The target is an RNase H type-1 domain-containing protein from Brassica, possibly a single domain of it: MYTDAAWNPSMMCAGLAWIIEDAESSSSHSAASSFVTSPLIAEILMTRNAMISALHCGINSLSVLSDSQVLINLVKSRGRHLQIAVLLNDIYLFFPLFNAIQFKFIPRLDNSRADSVAK

The starting design is a 92-residue minibinder: SVNFEILSLEADYDYDDDGYPTARGSARALYEGTVYIVDFAYDGKKELIDMSLYPESGSPDEASFMVMRSPSAASDDDVLAAVKAYINIHFN

Predicted starting complex, target first:
């Protein structure tokens, strides 16, 4: 699953995008969010919404592909940041709902489709 | 499947304060001429194993990360099954 978020600091909002791919199909998804105060919060909201979307599709094994190593390290740290711990709590609650979930870095050039949808 | 070789496993098996099993440690694997480290931590209360994978020459801060449901990680065989599954997912 390819993921990206596009934060607009002037409007304090974000476009959220994820692309679910399996052997048989590919689907693009987007959302908008208001009151987004940083690009990291946009990435967390995108990840949460994308995991919910995957679960609704009945996906039990998920690879989250991101061009943000900061996001990957944050999710790995398990609540090191108290200010955003509430937003991360849903992500952590969803982990046992998957048989396996991976967070893997990809270069931005390999994430162009999700980047376009987010913008 | 992906072609790799497990070079070593270092695992510490213990119990938490509530009596649930835990495991922590690392494995080394050879894939296409590069040695990778797979760090792992098992929480028997949640039945989840956390794993991270990075090249031995790299940093854990540049690692990929996986959470896998596992009913047991009480032995080297259990841990290696999870580690091998992760390596196959990561490089495939």
């Amino acid at each position: 699953m390819y993921t990206d978020a596009a934060w607009n600091p002037s409007m304090m909002c974000a476009g959220l995008a994820w692309i679910i791919e399996d052997a048989e199909s590919s689907s693009s998804h987007s959302a908008a969010s208001s009151f987004v105060t940083s690009p990291l919060i946009a990435e967390i909201l995108m990840t949460r919404n994308a995991m919910i979307s995957a679960l609704h599709c009945g996906i039990n094994s998920l690879s989250v592909l991101s061009d943000s190593q900061v996001l990957i390290n944050l999710v790995k740290s398990r609540g090191r940041h108290l200010q955003i711990a509430v937003l991360l709590n849903d992500i952590y609650l969803f982990f046992p709902l998957f048989n396996a979930i991976q967070f893997k870095f990809i270069p931005r050039l390999d994430n162009s489709r999700a980047d376009s949808v987010a913008k | 499947s992906v072609n790799f070789e497990i070079l070593s496993l270092e695992a510490d098996y213990d119990y938490d304060d509530d009596g649930y099993p835990t495991a922590r440690g690392s494995a080394r694997a050879l894939y296409e001429g590069t040695v990778y480290i797979v760090d792992f931590a098992y929480d028997g209360k949640k039945e989840l194993i956390d794993m991270s994978l990075y090249p031995e020459s790299g940093s854990p801060d540049e690692a990929s990360f996986m959470v896998m449901r596992s009913p047991s990680a009480a032995s080297d065989d259990d841990v290696l099954a999870a580690v091998k599954a992760y390596i196959n997912i990561h490089f495939n």

The site combines a target strand, Ala100 to Phe105, with nearby helices and loops. It offers hydrophobic residues such as Ile72, Val75 and Phe95 alongside the positively charged Lys76, Arg78 and Lys104. The binder's fifth strand pairs with the target strand through backbone hydrogen bonds, while its fourth strand, a loop and its helix add contacts nearby.

All structures and outcomes here are computed predictions, untested by experiment.

## Mutant 1: M66V

Should M66V go into the next round of design?

Prediction: Yes, it seems to boost binding over the starting design.

On the binder's pairing strand, Met66 rests against target Ala100 and Gln102. Valine keeps only the Gln102 contact, and binder Lys46 no longer sits near the like-charged target Arg78. Valine's short, branched side chain suits a strand and may fit this spot more neatly. The mutation is carried forward.

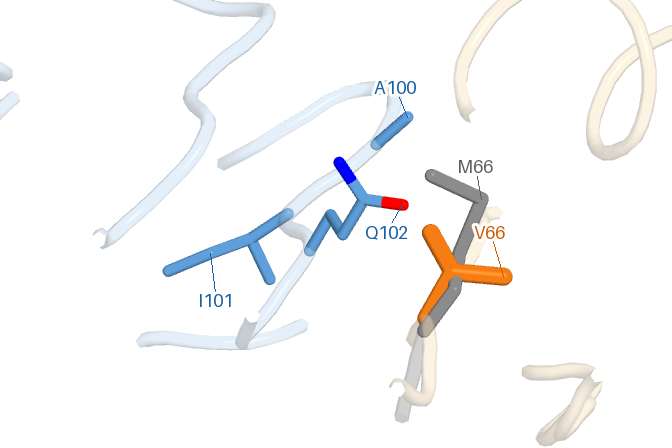
M66V beside target Ala100, Ile101 and Gln102, with the old side chain gray, the new one orange and target residues blue. Only one of the repeated predictions is pictured each time, with dashes for its possible hydrogen bonds; the text goes by what most predictions agree on, which may be fewer bonds.

## Mutant 2: I89H

Up, down or flat: where does I89H take binding?

Prediction: Down, relative to the best design so far.

Ile89, in the binder's helix, only grazes target Ser63, Ala100 and Gln102. Histidine packs against Gln102 and hydrogen bonds to it, and binder Asp61 gains a backbone hydrogen bond to target Gln69. These gains do not explain the decline, though partly burying a polar ring may carry a cost.

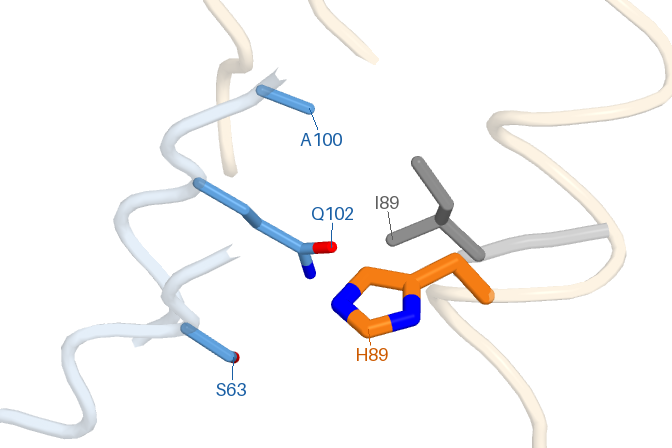
I89H with target Ser63, Ala100 and Gln102.

## Mutant 3: V67A

Could V67A raise the binder's affinity?

Prediction: No, it likely reduces binding.

Binder Val67, on the pairing strand, touches target Phe95 and bonds backbone to backbone with Ile101. Alanine keeps both interactions, and binder Phe65 now reaches Phe95 too. The smaller side chain probably fills the space less well, and alanine is less inclined to form a strand.

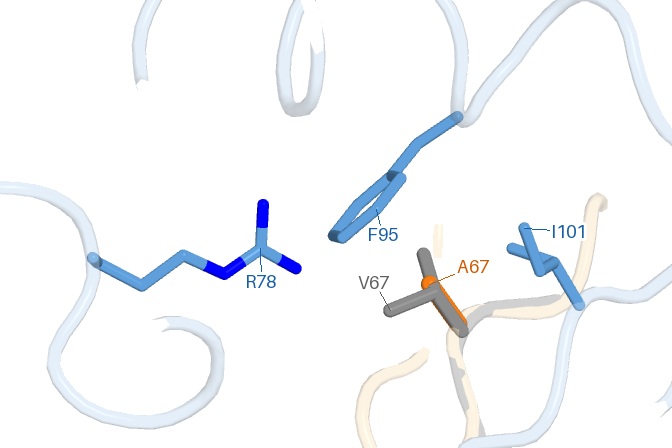
V67A with target Arg78, Phe95 and Ile101.

## Mutant 4: R69W

Does R69W give stronger binding than the best design so far?

Prediction: No, binding is expected to weaken.

Further along the pairing strand, binder Arg69 hydrogen bonds to target Asn99 and to the backbone of Pro96 and Leu97. Tryptophan preserves the packing and backbone pairing with Asn99 but loses those side-chain bonds. A rigid ring seems a poor substitute for arginine's flexible reach and multiple hydrogen bond donors.

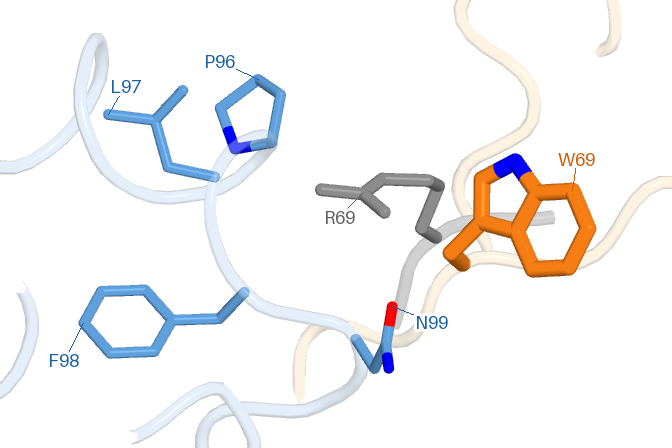
R69W with target Pro96, Leu97, Phe98 and Asn99.

## Mutant 5: L48M

What is the binding outcome of L48M?

Prediction: Impaired binding.

Leu48, on the binder's fourth strand, leans on target Pro96, and methionine extends that contact to Phe95. In the binder's loop, the backbones of Asp61 and Ala63 gain hydrogen bonds to target Gln69, while Pro60 loses its bond to target Lys76. Holding the more flexible methionine in place may cost more than its reach earns.

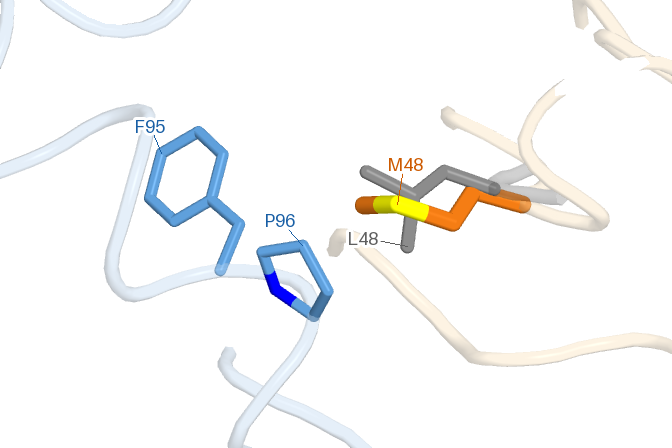
L48M with target Phe95 and Pro96.

## Mutant 6: F65L

Does F65L belong in the next round of design?

Prediction: No, it seems to undermine binding severely.

Binder Phe65 nestles among target Ile72, Val75, Lys76 and Phe103, and its backbone pairs with Phe103. With leucine, the binder cannot be placed reliably on the target. Leucine is also hydrophobic, so the ring's size and flat shape probably matter.

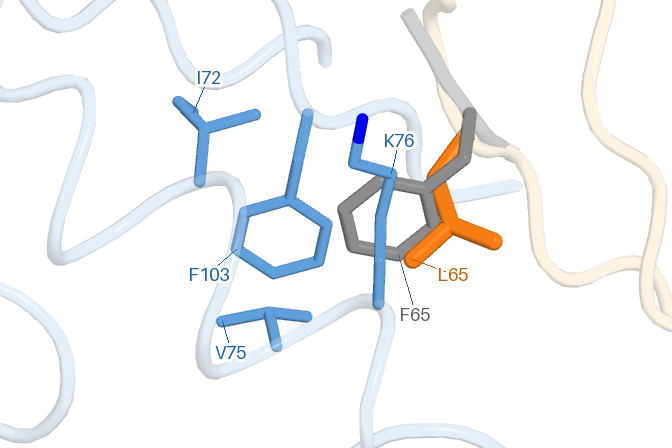
F65L with target Ile72, Val75, Lys76 and Phe103.

## Mutant 7: V66L

Does binding go up, go down or stay flat with V66L?

Prediction: It goes down.

Leucine touches target Gln102 from the pairing strand, as valine does, but binder His90 loses its hydrogen bond to that same residue. The larger side chain may crowd the spot where the binder's strand and helix meet the target.

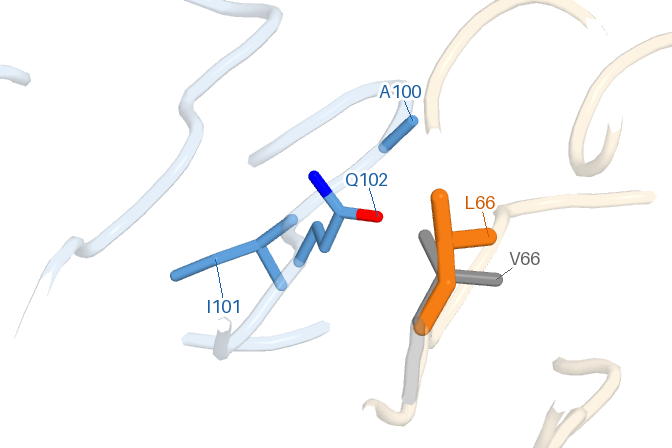
V66L with target Ala100, Ile101 and Gln102.

## Mutant 8: F65I

Could F65I tighten the binder's hold?

Prediction: No, it likely loosens it.

Isoleucine keeps binder Phe65's contacts with target Val75, Lys76 and Phe103, including the backbone pairing, but no longer reaches Ile72. It fares less badly than leucine, perhaps because branching next to the backbone favors a strand.

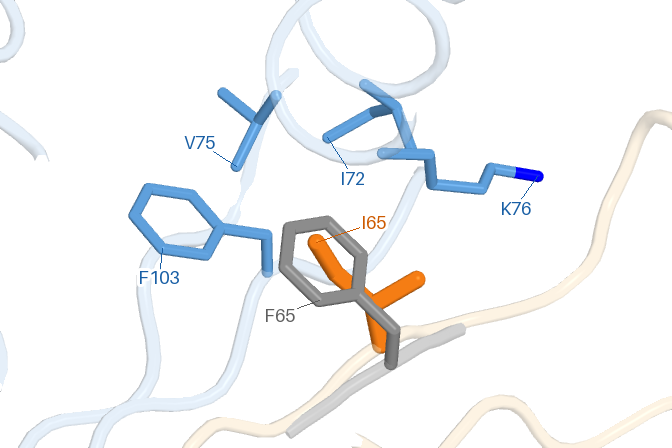
F65I with target Ile72, Val75, Lys76 and Phe103.

## Mutant 9: V67M

Does V67M bind more strongly than the best design so far?

Prediction: No, modelled binding weakens sharply.

Binder Val67 lies against target Phe95 and pairs with Ile101, whereas the methionine mutant yields no trustworthy arrangement of the complex. Since alanine also falls short, this position seems to need something close to valine's size and shape.

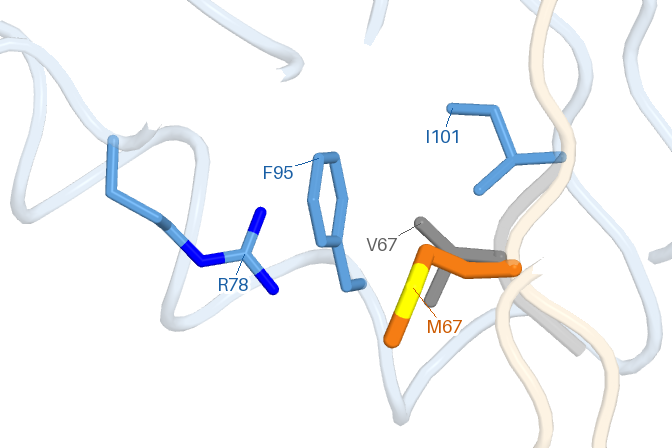
V67M with target Arg78, Phe95 and Ile101.

## Mutant 10: K46E

How does binding fare with K46E?

Prediction: Essentially unchanged.

This mutation reverses a charge in a binder loop, where neither residue makes lasting contact with the target. Binder Lys46 is already clear of target Arg78, so there may be no repulsion left to relieve. Binder Asp61 gains a backbone hydrogen bond to target Gln69 without evident benefit, and lysine stays.

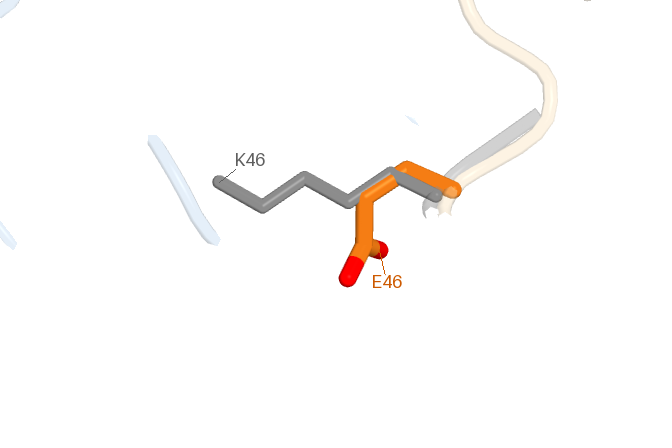
K46E, with no target residue near enough to show.

## Mutant 11: A63S

Should A63S be taken into the next round?

Prediction: Yes, it seems to strengthen binding.

Binder Ala63, in the loop before the pairing strand, skims target Gln69, Ile72 and Lys76. Serine instead brushes target Lys104 and Phe105. Its neighbors change more: binder Asp61 settles against target Phe105, binder Ser64 packs against and hydrogen bonds to target Gln102, and binder Pro60 loses its bond to Lys76. The benefit may come from this rearrangement of the loop. A63S joins M66V in the best design so far.

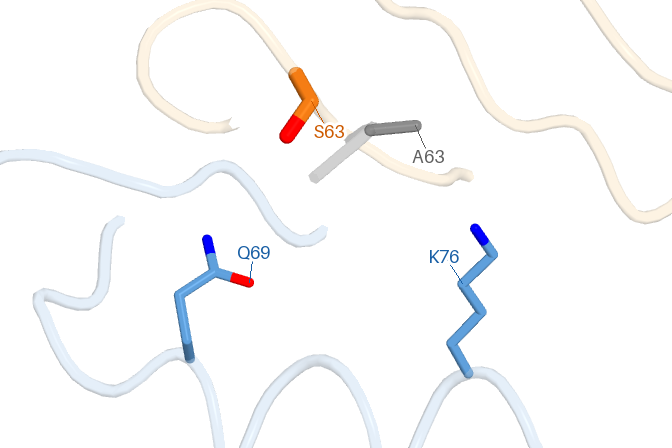
A63S with target Gln69 and Lys76.

## Mutant 12: F65Q

Up, down or flat: what does F65Q do to binding?

Prediction: Down, by a wide margin.

Glutamine puts a polar amide where the binder's ring meets target Ile72, Val75, Lys76 and Phe103, and no dependable bound structure emerges. This largely nonpolar patch probably offers little to replace the amide's hydrogen bonds with water.

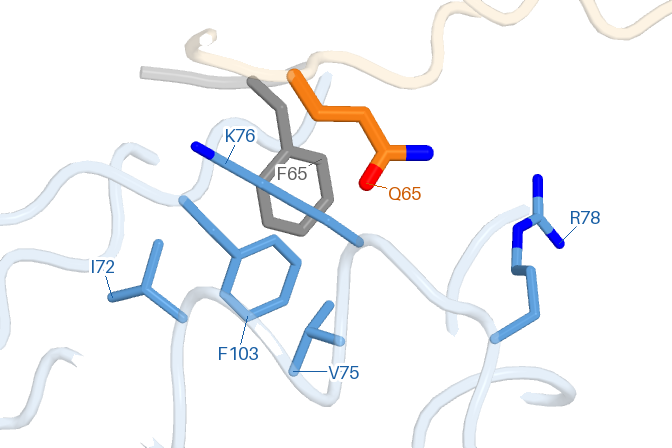
F65Q with target Ile72, Val75, Lys76, Arg78 and Phe103.

## Mutant 13: V66I

Could V66I boost affinity for the target?

Prediction: No, it likely reduces binding greatly.

In the best design so far, binder Val66 touches target Ile101 and Gln102. Isoleucine keeps only Gln102. The contacts that binder Asp61 and Ser64 gain with A63S disappear, and the loop bonds instead to target Gln69, Asn73 and Lys76. Isoleucine branches like valine, so its extra carbon may simply be too much here.

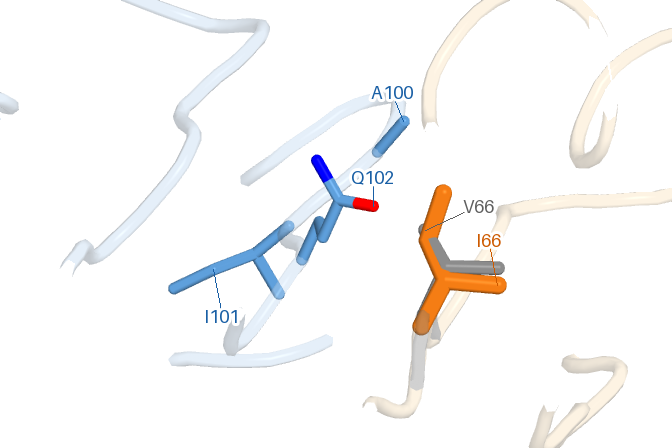
V66I with target Ala100, Ile101 and Gln102.

## Mutant 14: E47G

Does E47G bring stronger binding?

Prediction: No, it roughly matches the best design so far.

Neither glutamate nor glycine engages the target steadily from this spot on the binder's fourth strand. Binder Pro60 regains its backbone bond to target Lys76 while binder Asp61 leaves target Phe105, possibly an even trade. The mutation is not kept.

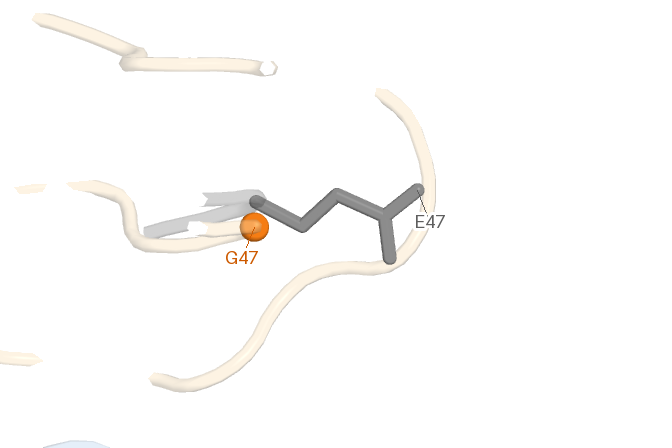
E47G, with no target residue near enough to show.

## Mutant 15: F65G

What is the effect of F65G on binding?

Prediction: Heavily impaired binding.

Glycine removes the binder side chain that sits among target Ile72, Val75, Lys76 and Phe103, and the binder's placement becomes uncertain. Besides emptying that patch, it probably makes the pairing strand floppier.

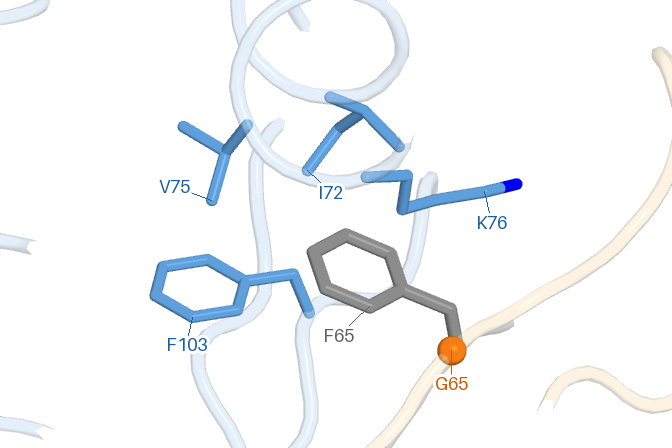
F65G with target Ile72, Val75, Lys76 and Phe103.

## Mutant 16: H90Y

Does H90Y belong in the next round?

Prediction: Yes, it seems to improve binding.

His90, in the binder's helix, hydrogen bonds to target Gln102 and meets target Lys104 through packing and a backbone hydrogen bond. Tyrosine keeps both Lys104 interactions and gives up the Gln102 bond.

The loop shifts as well. The backbones of binder Pro60, Asp61 and Ser63 gain bonds to target Lys76, Asn73 and Gln69 respectively, while binder Asp61 and Ser64 let go of target Phe105 and Gln102. The larger ring may suit lysine's hydrocarbon stem, though the loop could also contribute. H90Y is carried forward with M66V and A63S.

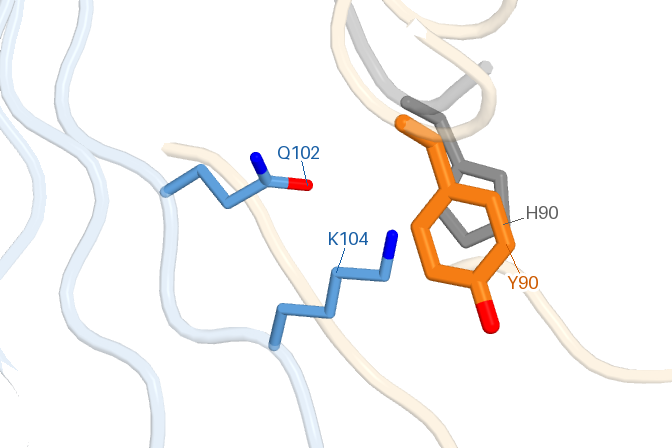
H90Y with target Gln102 and Lys104.

## Mutant 17: V66M

Is binding up, down or flat with V66M?

Prediction: Far down.

Restoring the original methionine spreads this binder position's contact from target Gln102 to Ala100 and Ile101 as well. Binder Tyr86 replaces binder Ile89 against Gln102, and binder Ser64 loses a hydrogen bond to the backbone of target Phe105. As with leucine and isoleucine, extra bulk here seems to disturb neighboring contacts.

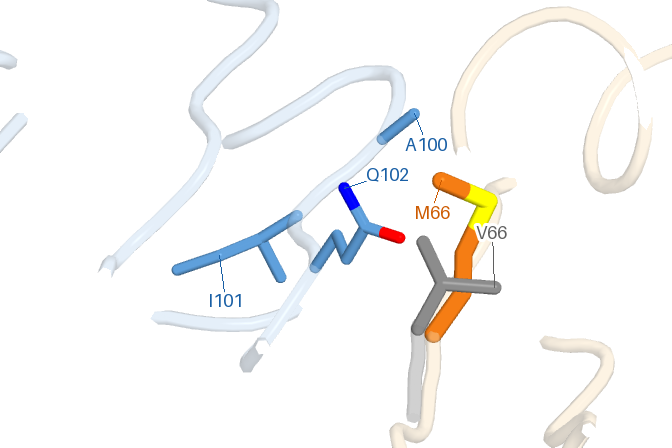
V66M with target Ala100, Ile101 and Gln102.

## Mutant 18: E10S

Could E10S increase affinity?

Prediction: No, it likely lowers it.

Position 10, on the binder's first strand, has no persistent target contact as either glutamate or serine. Binder Tyr86 gains a contact with target Gln102, which does not account for the decline.

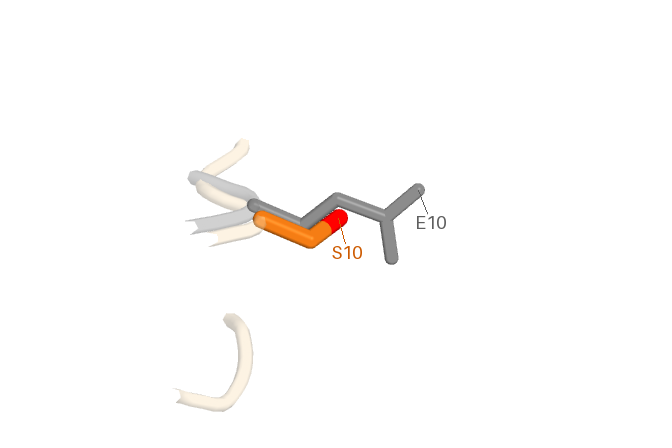
E10S, with no target residue near enough to show.

## Mutant 19: D12R

Does D12R bind more tightly than the best design so far?

Prediction: No, computed binding is about the same.

This charge reversal also lies on the binder's first strand. Neither aspartate nor arginine holds a contact with the target, which fits the level result. Aspartate stays.

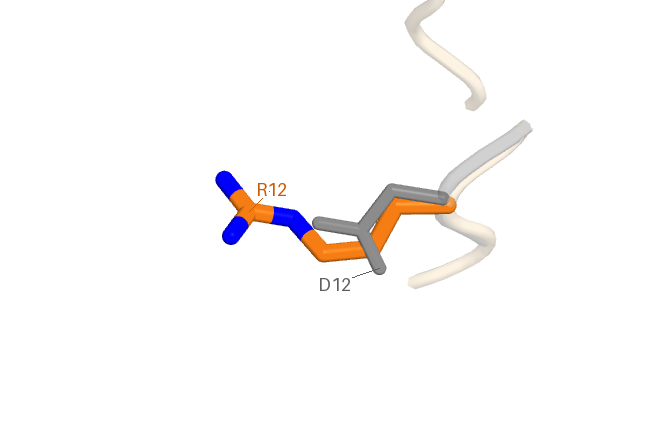
D12R, with no target residue near enough to show.

## The final design and its interface

The best design overall carries A63S, M66V and H90Y. It has a confidently modelled interface and is predicted to bind far better than the starting design.

Its sequence is: SVNFEILSLEADYDYDDDGYPTARGSARALYEGTVYIVDFAYDGKKELIDMSLYPESGSPDESSFVVMRSPSAASDDDVLAAVKAYINIYFN

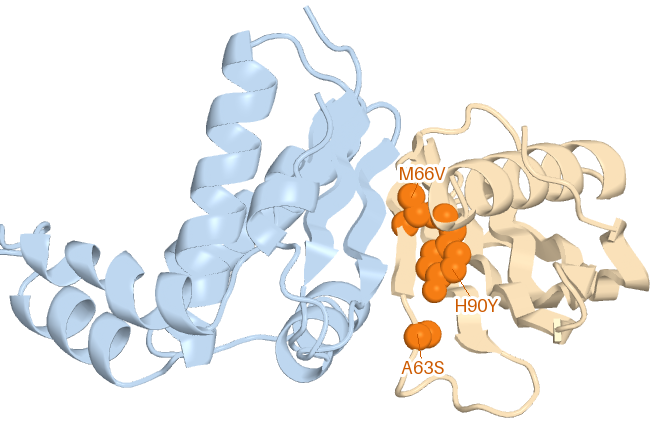
The final complex, with the target pale blue, the binder pale orange and side chains that differ from the start as orange spheres.

The predictions favor a binder strand that pairs with the backbone of target Asn99, Ile101 and Phe103. Along that strand, they prefer an aromatic Phe65 for the hydrophobic patch, a compact Val66 beside target Gln102, Val67 against target Phe95, and Arg69 donating a hydrogen bond to the backbone of target Pro96.

Around this core, the favored binder has Leu48 on target Pro96, Tyr90 on target Lys104 and a nonpolar Ile89 by target Gln102. Its small, polar Ser63 ends up hydrogen bonding to target Gln69 and Lys76. Binder Asp50 keeps its salt bridge with target Arg78, although no mutant tests its worth.

The predictions argue against replacing the ring at binder position 65, enlarging 66, shrinking or lengthening 67, or trading away the hydrogen bond donors at 69. Charge changes away from the interface bring no predicted gain. Several mutants add contacts and still fare worse, so the fit of each side chain appears to matter more than how much of the target it touches.